The binder covers a patch of loops and short helices, mostly near the N-terminus of its target, the peptidase M15A C-terminal domain-containing protein of a prokaryotic dsDNA virus. The binder is a 94-residue minibinder that meets this surface mainly with its second and third helices.

Target sequence: MTVQYKHFLLSEFDSPDLPGSGAKYMNRDFLNMLDLAADICKLQFIIVEGYRTKKQNYRLSGASNNSHLVGRAVVLECKNANKRYKMIAALLESGFTRIGIGRDQKTIYCDNDNLKPDMIWLY

Starting binder: NLFDIPFMSRKELLRLIKEVYMERFELMKELRRNSSLPDDPDVNRWFRLYDRIAQFYLKVEEREPTEEDKRELVRVIKELFKLSKKLEEKLKNQ

Predicted complex (target, then binder):
């Protein structure tokens, strides 16, 4: 049975090397939180990275313990300062406590990995 | 080759489906960025076909496909190729 979200198609979260991996491996609480965040800010979230296979993660030089590997993280496109504020506010309101901001000012990262501390950082 | 699909092993089918999917992953992202899903019937149909490709991969990964599954896969891939070409041309004209 395919779970439906208001603002997303599950395939947007796929690892590019594994068809259907978003539907199979993304954490449902994470997706509900992200869907709520998109609804709060009324902005379209563009998914840059969702679920990652180990192979994809290696290609991207990701840490071996990162939350993409367990379907609890996303990288969102964000190139506008006003939109960045609105997106971060909505992510916090929807329950995210772990937010990364790209130093190149092109992306925002968030995860709901309960094994990791609450933080906002630059990457 | 699409005519080879009825004769492919399960392993060969998984490889083909993955290749079809992976080669269009960037187009999927580009269409998502540049179009509202409800406003363009070609884009809406493209996403339905793309999702079907992903569903076929998962189905074939779990069990041997039927002859009917293979016939449907041929139809889905043919239409996905046709729409992909059409939509790539639309994006170039923006």
């Amino acid at each position: 049975m395919t779970v439906q979200y208001k603002h997303f198609l599950l395939s947007e979260f796929d690892s590019p090397d594994l068809p259907g991996s978003g539907a199979k491996y993304m954490n449902r609480d994470f997706l509900n939180m992200l869907d709520l965040a998109a609804d709060i800010c009324k902005l379209q979230f563009i998914i840059v990275e969702g679920y990652r296979t180990k192979k994809q993660n290696y290609r991207l030089s990701g840490a071996s313990n990162n939350s993409h590997l367990v379907g609890r993280a996303v990288v969102l496109e964000c190139k506008n300062a006003n939109k960045r504020y609105k997106m971060i506010a909505a992510l916090l309101e929807s329950g995210f406590t772990r937010i990364g901001i790209g130093r190149d000012q092109k992306t925002i990262y968030c995860d709901n990995d309960n094994l990791k501390p609450d933080m906002i950082w630059l990457y | 080759n699409l005519f080879d699909i009825p004769f492919m092993s399960r392993k060969e089918l998984l490889r083909l489906i993955k290749e079809v999917y992976m080669e269009r992953f960037e187009l999927m992202k580009e269409l998502r960025r540049n179009s509202s899903l409800p406003d363009d019937p070609d884009v809406n149909r493209w996403f339905r076909l793309y999702d079907r490709i992903a569903q076929f991969y998962l189905k074939v990964e779990e069990r041997e496909p039927t002859e009917e599954d293979k016939r449907e896969l041929v139809r889905v891939i043919k239409e996905l190729f046709k729409l992909s070409k059409k939509l790539e041309e639309k994006l170039k004209n923006q």

Every structure and outcome here is a computed prediction, untested by experiment. Each candidate mutates the incumbent, the best design so far. Residues belong to the binder unless marked as the target's.

Problem: True or false: M22→L with A54→L is predicted to outperform the starting design.

Solution: False, it is predicted to underperform. In helix 2, L22 extends methionine's contact with target D17 to P16 and P19. In helix 3, L54 reaches target G20 as well as P19. But Y21 stops packing against target D14, and Y57 leaves target L18, so the new side chains may disturb their neighbors' fit.

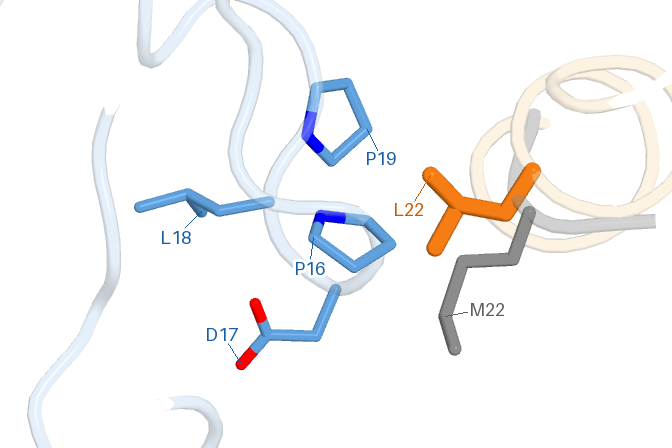
M22→L beside target P16, D17, L18 and P19, with the old side chain gray, the new one orange and target residues blue. Throughout, dashed lines are the polar contacts of just the one model drawn; some don't hold up in repeat predictions, and the text doesn't count them.

Problem: True or false: Y21→F is predicted to bind less tightly than the incumbent.

Solution: True, its predicted binding is weaker. The helix 2 ring still rests on target D14 and P19, but without a hydroxyl it cannot hydrogen-bond to D14. That is the likely cost.

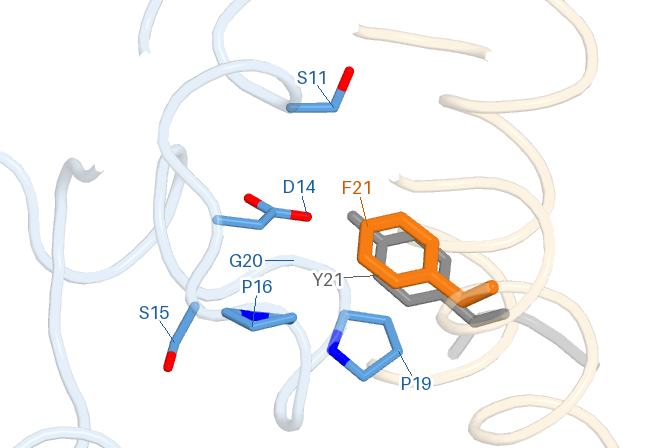
Y21→F near target S11, D14, P16 and P19.

Problem: Would P38→R with Y50→F be preferred over the incumbent?

Solution: Yes, it is predicted to bind better and becomes the incumbent. Neither old residue has a steady target contact. Now R38, in a loop, hydrogen-bonds to target Q44, and F50, in helix 3, lies against target S11. Either could be responsible.

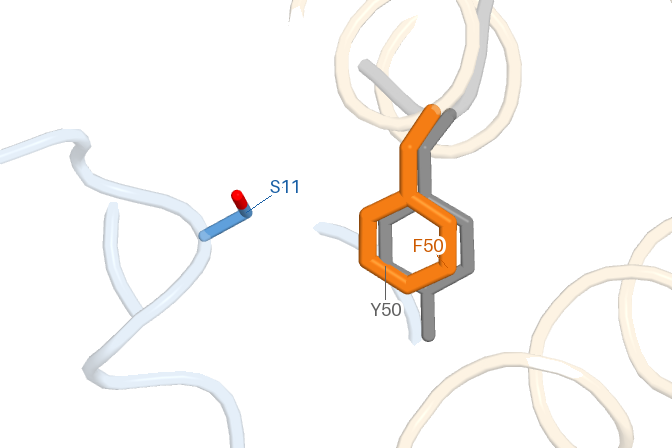
Y50→F beside target S11.

Problem: What happens to predicted affinity with I5→V and M22→N?

Solution: Predicted affinity rises, and both mutations carry forward. Position 5, in helix 1, has no steady target contact before or after, and N22 only grazes target P16. Elsewhere, M28 and D51 gain contact with target L9, and D51 hydrogen-bonds to the backbone of target S11. F25 leaves target P16, while K29 and R38 lose hydrogen bonds. The benefit may be indirect.

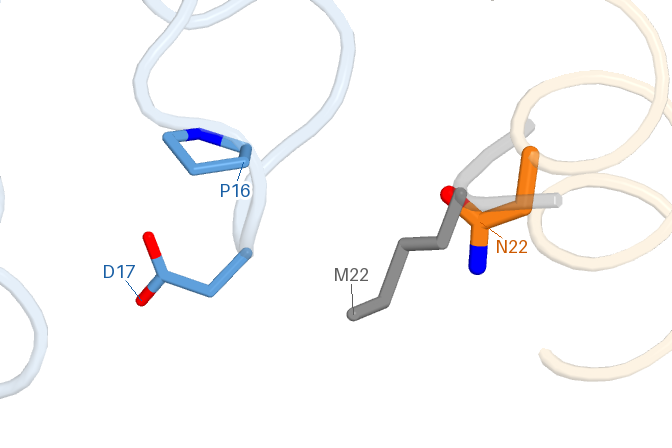
M22→N near target P16 and D17.

Problem: Is F47→Y with F50→Y bad news for binding?

Solution: No, the prediction is about even, so the incumbent stays. These helix 3 rings keep their respective contacts with target L9 and S11, apparently with room for the hydroxyls.

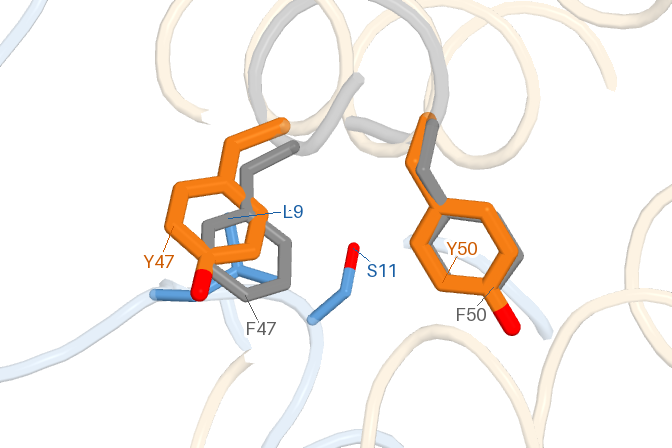
F47→Y and F50→Y beside target L9 and S11.

Problem: True or false: Y21→W with R32→V is expected to outperform the incumbent.

Solution: False, it is expected to do far worse. No reliable pose emerges. Tryptophan lacks the hydroxyl that meets target D14. Valine cannot reproduce the salt bridge from R32, in helix 2, to target E12, or its hydrogen bond to the backbone of target H7. Either loss could matter.

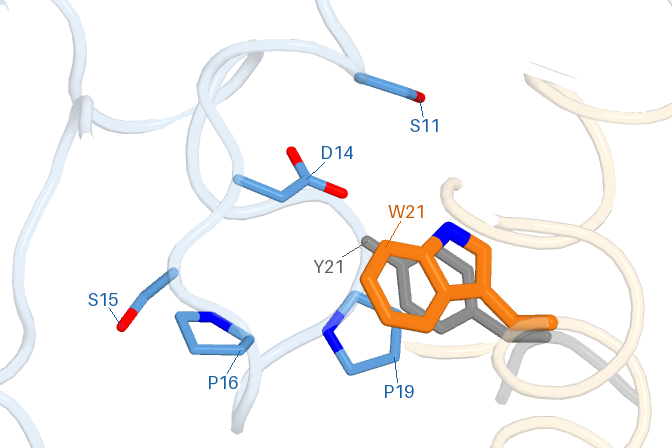
Y21→W near target S11, D14, P16 and P19.

Problem: True or false: Y21→F with D51→N is predicted to bind less tightly than the incumbent.

Solution: True, predicted binding is much weaker. The binder adopts a different pose. F21 trades target D14 and P19 for I46. In helix 3, D51 packs against target L9 and hydrogen-bonds to the backbone and side chain of target S11, whereas N51 bonds to the backbone of target E12.

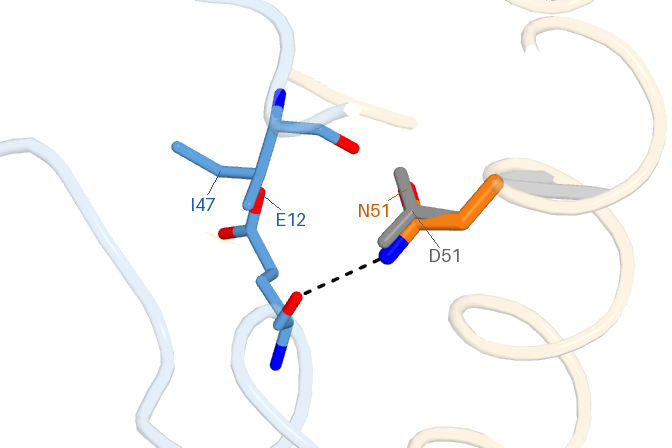
D51→N near target E12 and I47, with the old binder laid onto the new pose.

Problem: Would F50→E with L58→Y be preferred over the incumbent?

Solution: No, the incumbent is predicted to bind far better. The candidate cannot be placed with confidence. A charge replaces the ring against target S11, and a larger ring replaces the helix 3 leucine nestled among target L18, G20 and K24. Burying the charge or crowding that site could be to blame.

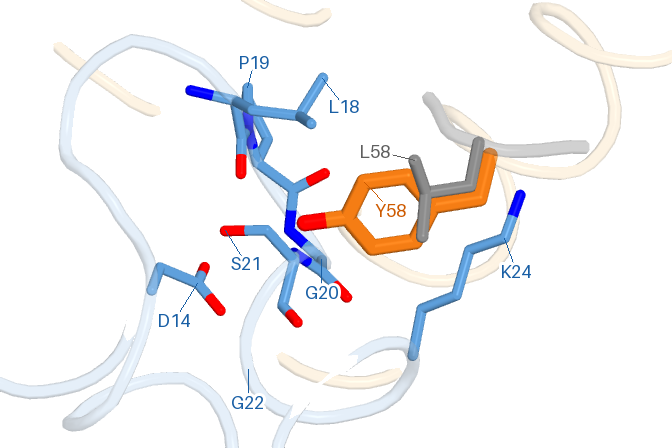
L58→Y near target L18, G20 and K24, with the variant laid onto the earlier design's pose.

Problem: What happens to predicted affinity with R32→L and F50→I?

Solution: Predicted affinity falls sharply. Again the pose is uncertain. Leucine, like valine, has no charge to pair with target E12, which hints that arginine matters, though losing the ring against target S11 may contribute.

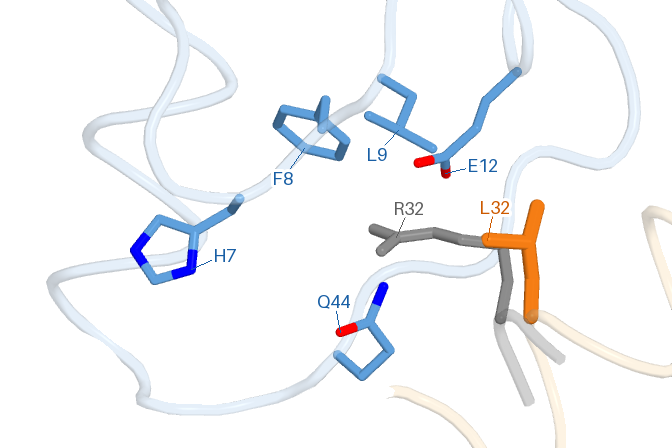
R32→L near target H7, E12 and Q44.

Problem: Is A54→S bad news for binding?

Solution: Yes, predicted binding is weaker. Serine still touches target P19, so the contacts alone do not explain it. A polar hydroxyl may suit the greasy proline ring poorly. Together with the earlier leucine candidate, this suggests a site for something small and nonpolar.

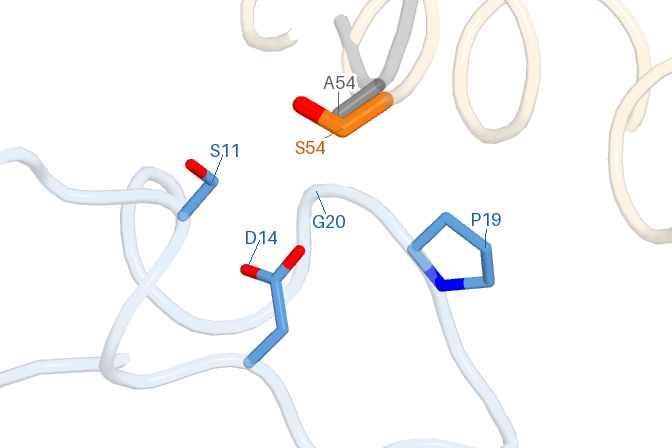
A54→S near target S11, D14, P19 and G20.

Problem: True or false: F25→W is predicted to outperform the incumbent.

Solution: True, it is predicted to do better and takes over as incumbent. In helix 2, F25 merely brushes target S11, and W25 brushes S11 and E12. The larger ring may fill space better, but such light contacts leave the reason unclear.

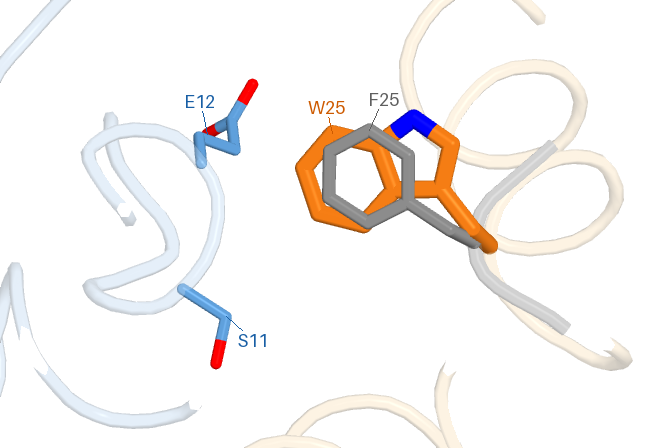
F25→W beside target S11 and E12.

Problem: True or false: Y21→F with D40→Q is predicted to bind less tightly than the incumbent.

Solution: True, predicted binding drops a long way. The hydrogen bond to target D14 disappears, M28 leaves target L9, and R32 loses its hydrogen bonds to target H7 and Q44. Loop position 40 has no steady target contact in either form, so its role is unexplained.

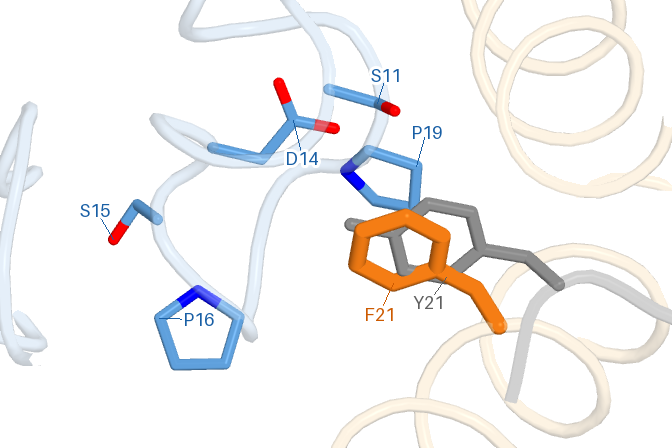
Y21→F near target S11, D14, S15, P16 and P19.

Problem: Now that W25 is present, would Y21→F with D51→N be preferred over the incumbent?

Solution: No, the incumbent is predicted to bind much better. N51 keeps the hydrogen bonds to target S11 but leaves target L9. F21 cannot hydrogen-bond to target D14, and M28 and R32 lose the same contacts as in the previous candidate.

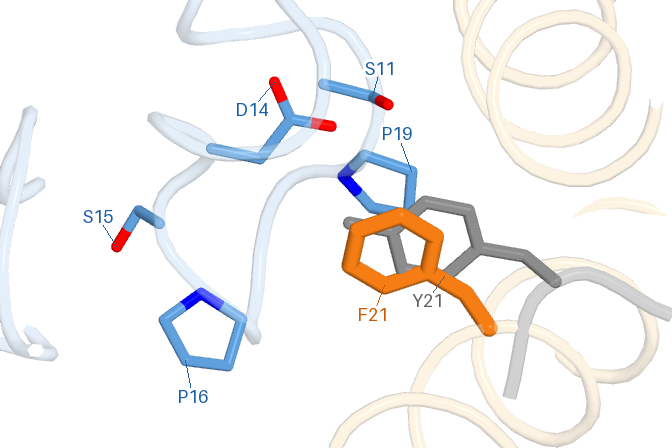
Y21→F with target S11, D14, P16 and P19 nearby.

Problem: What happens to predicted affinity with D39→N?

Solution: Predicted affinity holds steady, and the incumbent stays. Neither side chain at this loop position makes steady contact with the target, which probably makes the charge dispensable.

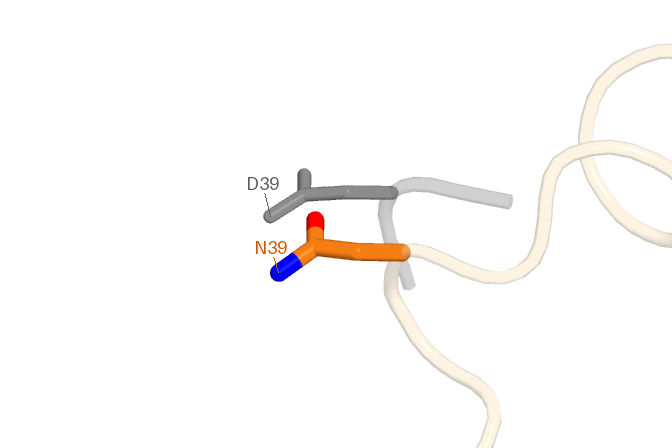
D39→N, with no target residue close enough to draw.

Problem: Is D51→N alone bad news for binding?

Solution: Yes, predicted binding is far weaker. N51 still touches target L9 and hydrogen-bonds to target S11, but the bond to that serine's backbone goes, and Q55 leaves target A23. Since asparagine also fares badly when that bond survives, alongside Y21→F, charge may be what counts: a carboxylate accepts hydrogen bonds more strongly than a neutral amide.

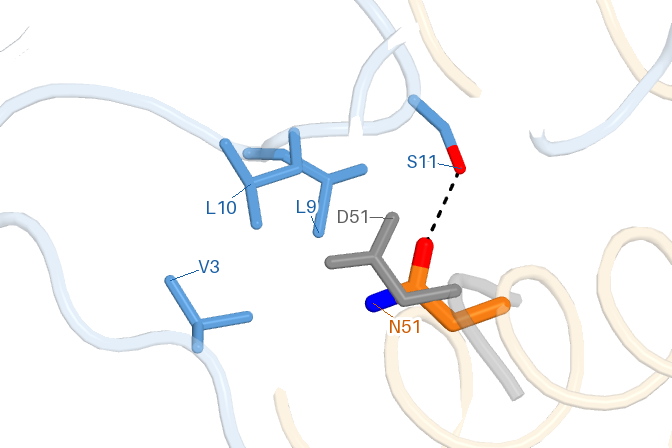
D51→N near target V3, L9, L10 and S11.

Problem: True or false: R48→Q with D51→N is expected to outperform the incumbent.

Solution: False, it is expected to fall far short. In helix 3, Q48 gives up arginine's faint contact with target Q4. N51 retains only a hydrogen bond to target S11, and M28 and Q55 lose their packing against target L9 and A23, respectively. D51→N alone suffices for a drop this large.

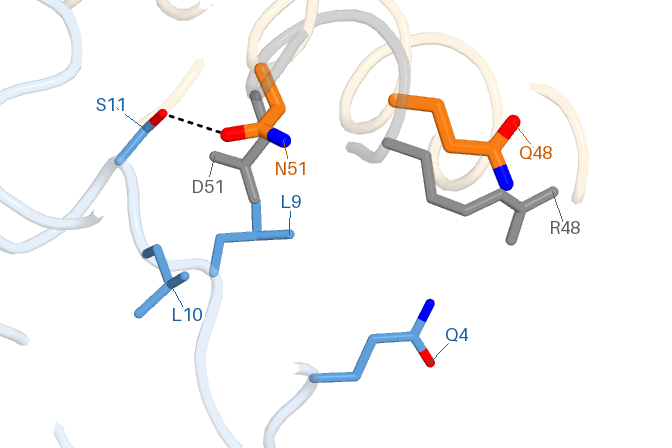
R48→Q and D51→N near target Q4, L9, L10 and S11.

Problem: True or false: Y21→F alone, with W25 present, is predicted to bind less tightly than the incumbent.

Solution: True, predicted binding is weaker. F21 packs against target D14, P16 and P19, yet the added packing apparently cannot replace the hydroxyl's bond to D14. M28 also leaves target L9, and R32 loses its bond to the backbone of target H7.

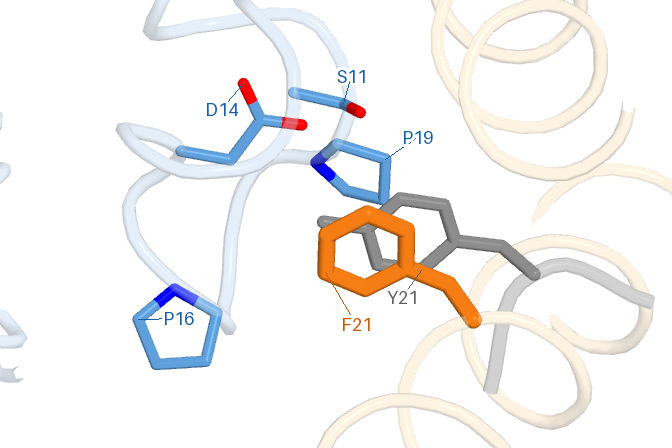
Y21→F beside target S11, D14, P16 and P19.

The best design carries I5→V, M22→N, F25→W, P38→R and Y50→F. It is predicted to bind far better than the start, with a confidently modelled interface.

Final binder: NLFDVPFMSRKELLRLIKEVYNERWELMKELRRNSSLRDDPDVNRWFRLFDRIAQFYLKVEEREPTEEDKRELVRVIKELFKLSKKLEEKLKNQ

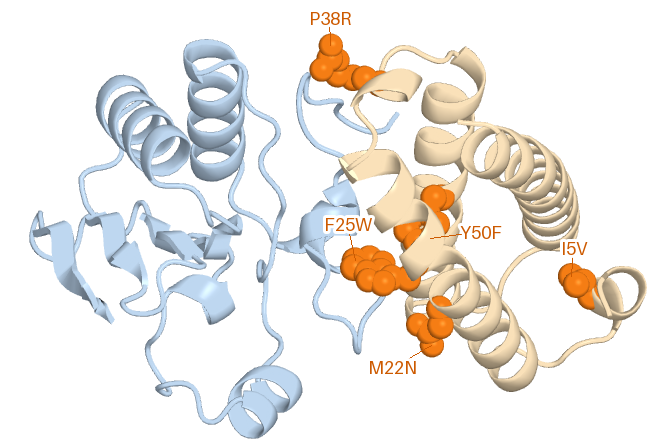
The final complex, with the target pale blue, the binder pale orange and side chains that differ from the start shown as orange spheres.

The predictions favor a binder that keeps its polar anchors: tyrosine at 21 for target D14, aspartate at 51 for target S11 and, on evidence from paired mutations only, arginine at 32 for target E12 and H7. Around them, they favor alanine at 54 against target P19 and tryptophan at 25, with phenylalanine or tyrosine tolerated at 47 and 50. M28, Y57 and L58 supply nonpolar packing against target L9, L18 and G20, while R33 and E62 form salt bridges with target E77 and K24, though none of these is tested alone.

They disfavor removing the hydroxyl at 21, neutralizing 51 or making 54 polar. Less certainly, they warn against enlarging 54 or 58, dropping the ring at 50 or putting a nonpolar side chain at 32.